The antibody Fv covered a helical surface of the head-tail joining protein, where tyrosines and a methionine lay among acidic, basic and other polar side chains. All structures and binding effects described here were computed and would need confirmation by experiment.

Target sequence: MTTQKPNNTNDRLTQRELIDKAFTYLNAFKRHRALAHIKRNERDYEKANYHEMRAYQTFDSLELSLRAIQRGQRDLDGGDE

Starting Fv: VH: EVKLEESGGGLVQPGGSMKLSCVASGFTFSDSYMNWVRQSPEKGLDWVAEIWSKDYNGVTHYAESVKGRFTISRDDSKNSVYLQMNNLRPEDTGIYYCTPDYSPFGYWGQGTLVTVSA VL: DVVMTQTPLSLPVSLGDQASISCRSSQSLLRSNGFTFLHWFLQKPGQSPKLLIYKVSDRYSGVPERFSGSGSGTDFTLKISRVEAEDLGVYFCSQSRIFPQTFGGGTKLEIK

Antibody residues carry the prefix HC (heavy chain) or LC (light chain) and are numbered sequentially along each chain; unprefixed residues belong to the target. Each variant was made from and compared with the reference, the best design so far.

Variant 1 carried LC Arg31Gly/Lys55Arg. In CDR-L1, LC Arg31 had formed a salt bridge with Asp60, while LC Lys55 in CDR-L2 had hydrogen-bonded to Asn49, close to the like-charged Arg40. Predicted binding placed the pair below the reference. No reliable pose emerged, but glycine could not have kept the salt bridge, and arginine presumably preserved the repulsion.

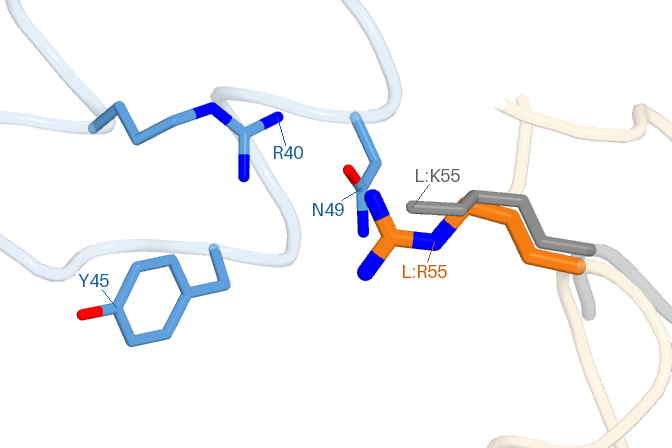
LC Lys55Arg overlaid on the reference pose, with the old side chain gray, the new one orange, and target Arg40, Tyr45 and Asn49 blue. Only one of the repeated predictions is pictured each time, with dashes for its possible hydrogen bonds; the discussion ignores those that don't recur across predictions.

Variant 2 combined HC Tyr33Gln/LC Phe37Asn. The CDR-H1 tyrosine had hydrogen-bonded to His32 and rested against Arg54, and the CDR-L1 phenylalanine had covered Glu52, Met53 and Tyr56. Under these mutations, predicted binding was worse. The complex could not be modelled with confidence; replacing two rings with amides probably sacrificed packing.

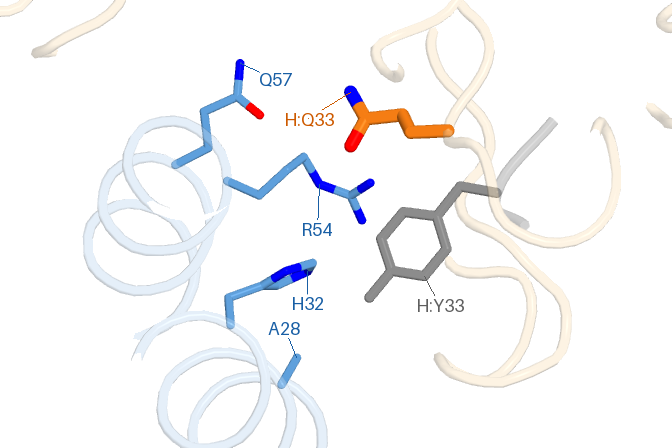
HC Tyr33Gln with target Ala28, His32, Arg54 and Gln57.

Variant 3, LC Lys55Gln/Arg97Asn, replaced the lysine beside Asn49 and a CDR-L3 arginine that had lain against Tyr56 and paired with Asp60. Together, the mutations appeared binding-neutral in the prediction. LC Gln55 still contacted Asn49, without the hydrogen bond or the repulsion, and LC Asn97 only grazed its former partners. New contacts from LC Arg31 to Tyr56 and LC Tyr54 to Glu46 may have compensated.

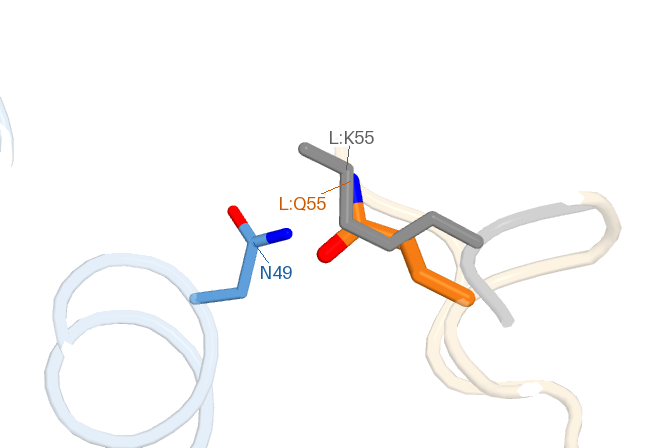
LC Lys55Gln with target Asn49.

Variant 4 introduced HC Tyr102His/LC Phe35Ile. The CDR-H3 tyrosine had brushed Tyr50, and the CDR-L1 phenylalanine had leaned on Glu52. The calculation put this variant level with the reference. The histidine remained marginal, the isoleucine just reached Asn49, and LC Lys55 lost its hold on Asn49, suggesting that these peripheral contacts mattered little.

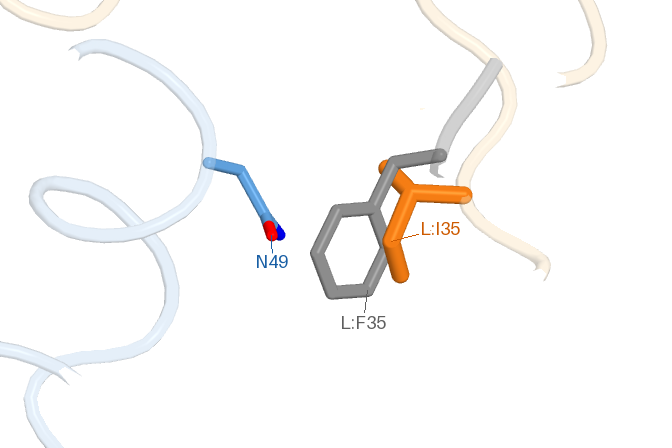
LC Phe35Ile with target Asn49, the reference overlaid on the variant's pose.

In variant 5, HC Asp101Gly/LC Asn33Val, the CDR-H3 aspartate had contacted Tyr50 and formed a salt bridge with Arg54, and the CDR-L1 asparagine had shared a backbone hydrogen bond with Tyr56. Binding was computed to be worse. No dependable structure resulted, although losing a counter-charge for Arg54 was a plausible contributor.

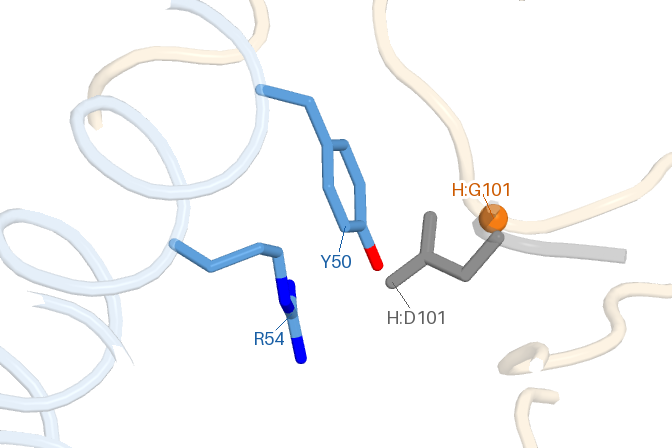
HC Asp101Gly with target Tyr50 and Arg54.

Variant 6, HC Asp101Glu/LC Phe37Leu, altered the same partner of Arg54 and the ring over Glu52, Met53 and Tyr56. Taken together, the mutations were predicted to disfavor binding. The pose was uncertain. Since charge and hydrophobicity were conserved, side-chain length or shape probably mattered at one or both sites.

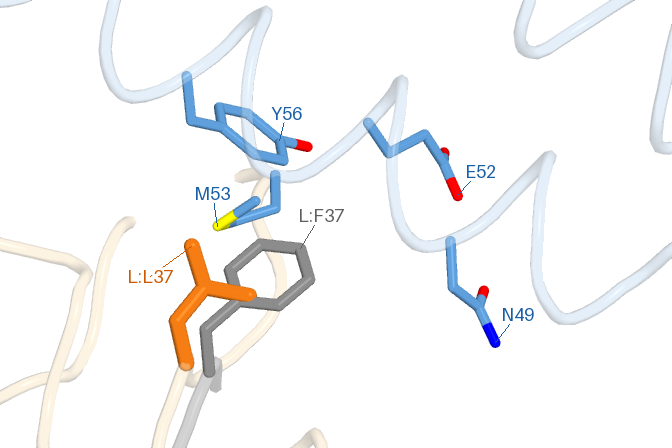
LC Phe37Leu overlaid on the reference pose, with target Asn49, Glu52, Met53 and Tyr56.

Variant 7 carried only HC Glu50Tyr, at a CDR-H2 position that had also formed a salt bridge with Arg54. Its predicted binding fell below that of the reference, still the starting Fv. No convincing pose was found; a bulky, neutral ring was presumably a poor substitute for a carboxylate beside arginine.

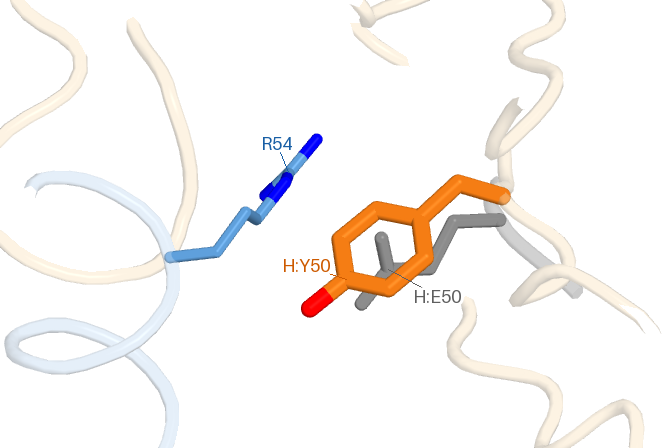
HC Glu50Tyr with target Arg54.

Variant 8 carried only HC Tyr56Phe, at a CDR-H2 position that had contacted Ala28 and Arg31 and hydrogen-bonded to the latter. Under this mutation, predicted binding was far better, and the variant became the reference. The ring lost its hydrogen bond but now also reached His32 and Leu35. Without a hydroxyl needing water or a polar partner, it probably settled more closely against the helix.

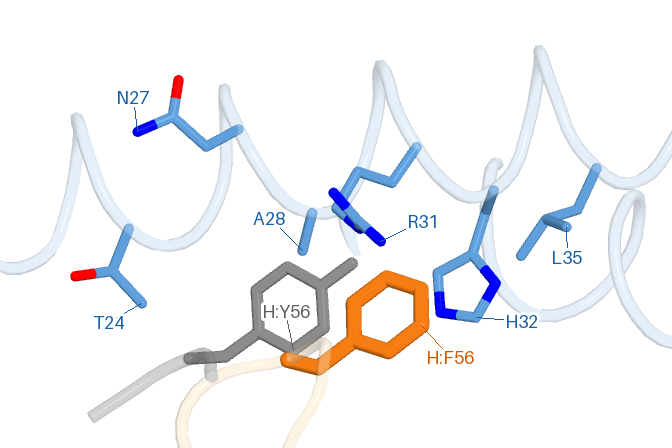
HC Tyr56Phe with target Thr24, Asn27, Ala28, Arg31, His32 and Leu35.

Variant 9 combined HC Tyr102Glu/LC Tyr60Ala. In the new reference, the first tyrosine had skimmed Lys47 and Tyr50, and the second, in CDR-L2, had scarcely reached Glu46. The pair appeared binding-neutral in the calculation. HC Glu102 lay against Tyr50, while LC Ala60 made no lasting contact and HC Tyr33 lost its packing against His32, so small gains and losses may have cancelled.

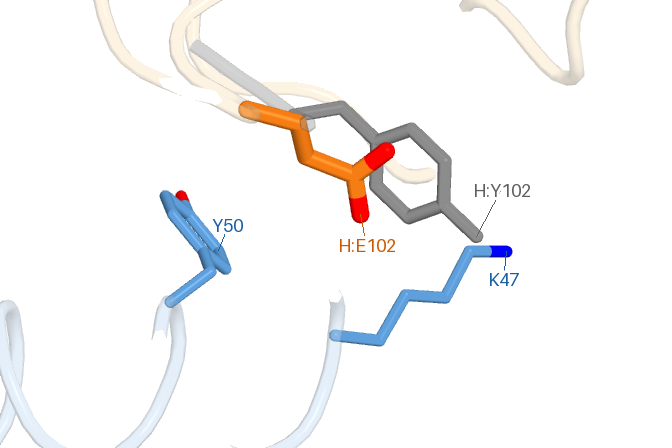
HC Tyr102Glu with target Lys47 and Tyr50.

Variant 10 isolated LC Phe35Ile, replacing the ring that had rested on Glu52. The prediction placed it level with the reference. The isoleucine had no persistent contact with the target, implying that the ring contributed little.

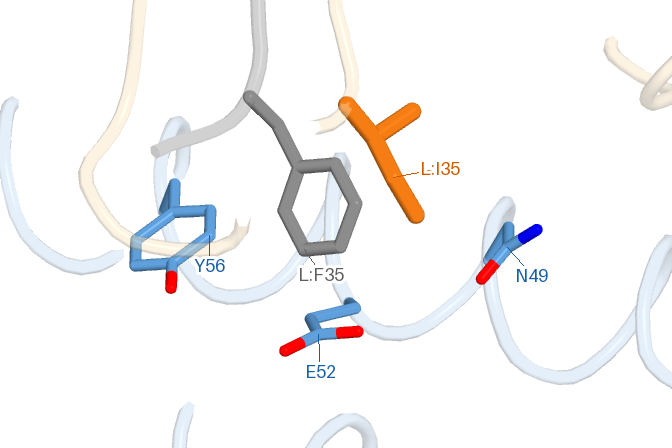
LC Phe35Ile with target Asn49, Glu52 and Tyr56.

Variant 11, HC Tyr102Glu/Pro104Tyr, changed the CDR-H3 tyrosine near Lys47 and Tyr50 and a proline that had contacted Glu46. Modelled binding was better, and both mutations were carried forward. HC Glu102 met Tyr50, HC Tyr104 lay against Met53, and LC Tyr54 gained a hydrogen bond to Glu46. Aromatic rings pair well with methionine, and the neutral result of variant 9 hinted at a role for the new tyrosine, but neither mutation was tested alone.

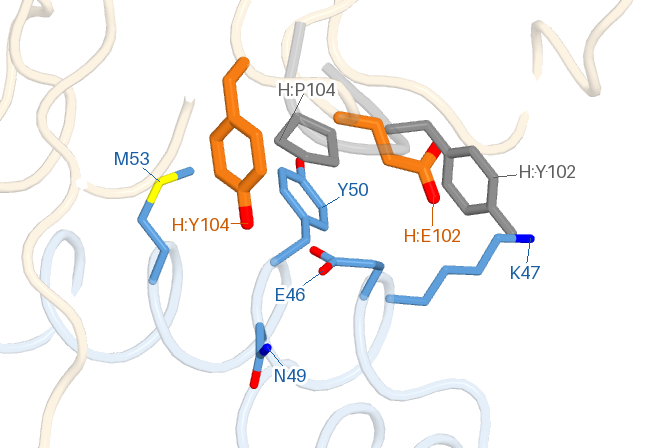
HC Tyr102Glu/Pro104Tyr with target Glu46, Lys47, Asn49, Tyr50 and Met53.

Variant 12 introduced HC Trp52Met/LC Arg31Ile. The CDR-H2 tryptophan had spanned Tyr25, Ala28 and Thr58, and the arginine had paired with Asp60. Jointly, the mutations were predicted to disfavor binding strongly. The methionine only grazed Ala28, and the isoleucine contacted Tyr56. Losing a broad aromatic face and a salt bridge apparently outweighed new hydrogen bonds from CDR-L1 to Glu52 and Tyr56.

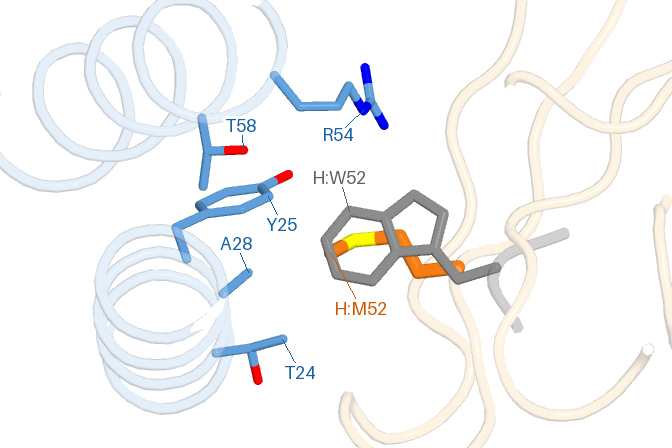
HC Trp52Met with target Thr24, Tyr25, Ala28, Arg54 and Thr58.

Variant 13, LC Asn33Leu, replaced a residue that by then made only glancing contact with Tyr56. Computed binding was on a par with the reference. The leucine packed more fully against Tyr56, perhaps at a site too exposed to reward added hydrophobicity.

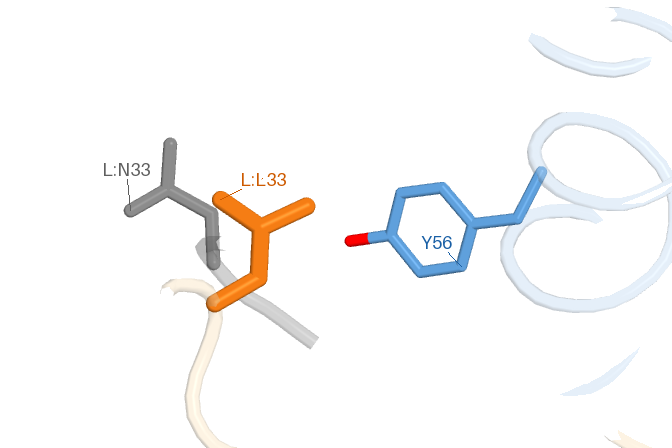
LC Asn33Leu with target Tyr56.

Variant 14 carried HC Tyr33Val/Phe56Gly. The tyrosine had engaged His32 and Arg54, and the phenylalanine had covered Ala28, Arg31, His32 and Leu35. Under these mutations, binding was expected to be far worse. No trustworthy pose was obtained, but removing both rings probably stripped much of the packing around His32.

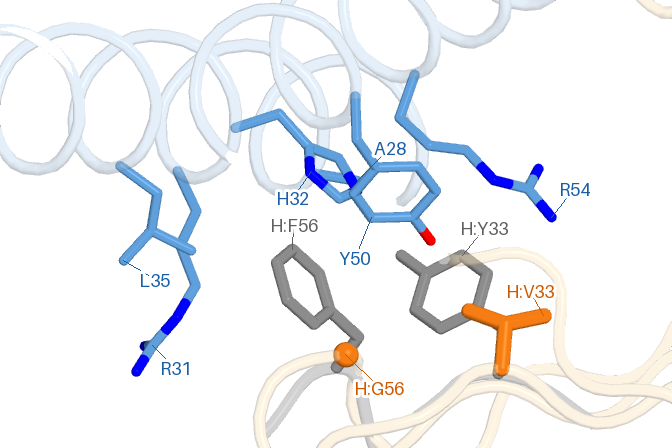
HC Tyr33Val/Phe56Gly overlaid on the reference pose, with target Ala28, Arg31, His32, Leu35, Tyr50 and Arg54.

In variant 15, HC Glu102Leu/LC Arg97Ala, the glutamate had contacted Tyr50, and the arginine had met Tyr56 and paired with Asp60. The combination appeared to disfavor binding in the model. The leucine made no stable contact, and the alanine only brushed Gln57 and Asp60. Either loss could have been responsible, although variant 3 had tolerated asparagine in place of this arginine.

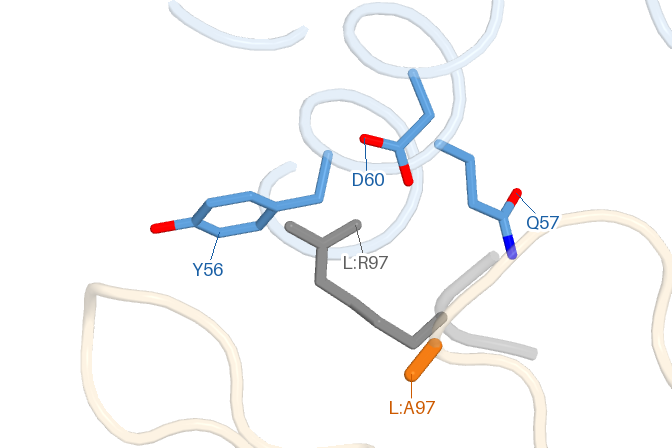
LC Arg97Ala with target Tyr56, Gln57 and Asp60.

Variant 16 combined HC Tyr33Phe/LC Ile98Ser. The tyrosine had lain against His32 and Arg54, hydrogen-bonding to the former, whereas the CDR-L3 isoleucine had no consistent target contact. Predicted binding placed the pair above the reference, and both mutations were kept. HC Phe33 retained the packing without the hydrogen bond, and LC Ser98 lightly touched Gln57. CDR-L1 gained contacts with Glu52 and Tyr56, while LC Arg97 lost its Tyr56 packing and its salt bridge. These mixed changes did not clearly explain the gain or assign it to either mutation.

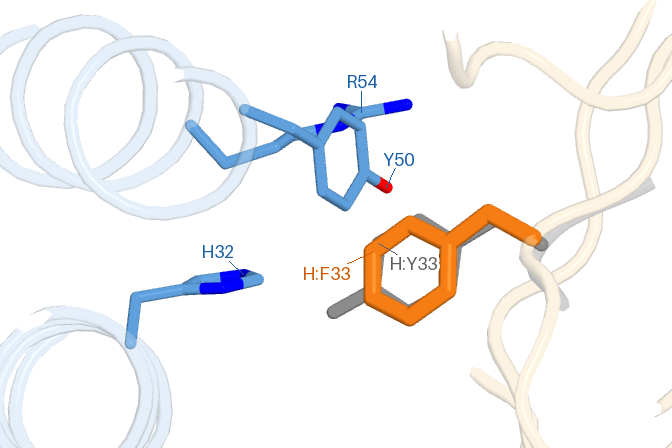
HC Tyr33Phe with target His32, Tyr50 and Arg54.

Variant 16 was the best design overall and was predicted to bind far better than the starting Fv. It had accumulated HC Tyr33Phe/Tyr56Phe/Tyr102Glu/Pro104Tyr and LC Ile98Ser.

Final Fv: VH: EVKLEESGGGLVQPGGSMKLSCVASGFTFSDSFMNWVRQSPEKGLDWVAEIWSKDFNGVTHYAESVKGRFTISRDDSKNSVYLQMNNLRPEDTGIYYCTPDESYFGYWGQGTLVTVSA VL: DVVMTQTPLSLPVSLGDQASISCRSSQSLLRSNGFTFLHWFLQKPGQSPKLLIYKVSDRYSGVPERFSGSGSGTDFTLKISRVEAEDLGVYFCSQSRSFPQTFGGGTKLEIK

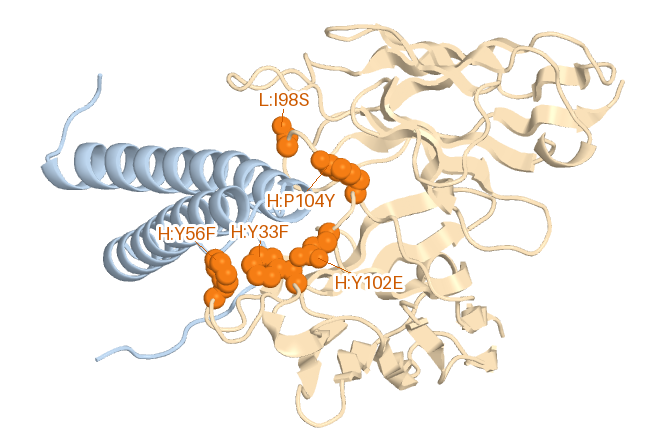
The final complex, with the target pale blue, the antibody pale orange and side chains that differ from the start as orange spheres.

Overall, the predictions favored aromatic packing against the helices, combined with counter-charges for the target's charged residues. The clearest preference was for phenylalanine over tyrosine at HC 56, facing Ala28, Arg31, His32 and Leu35. Paired mutations also supported, less directly, a ring at HC 33 against His32 and Arg54, HC Trp52 over Tyr25 and Ala28, and HC Tyr104 and LC Phe37 around Met53. The favored design met Arg54 with HC Glu50 and HC Asp101, Asp60 with LC Arg31, and Tyr50 with HC Asp101 and HC Glu102; HC Asp55 paired with target Arg31 but was never varied.

Predicted binding suffered in variants that traded the central rings for smaller, nonaromatic side chains or altered the acids at Arg54 or the arginine at LC 31, even when the paired substitutions were conservative. By contrast, the hydroxyl hydrogen bonds at HC 33 and HC 56 appeared dispensable, and leucine at LC 33 or isoleucine at LC 35 was tolerated without computed benefit.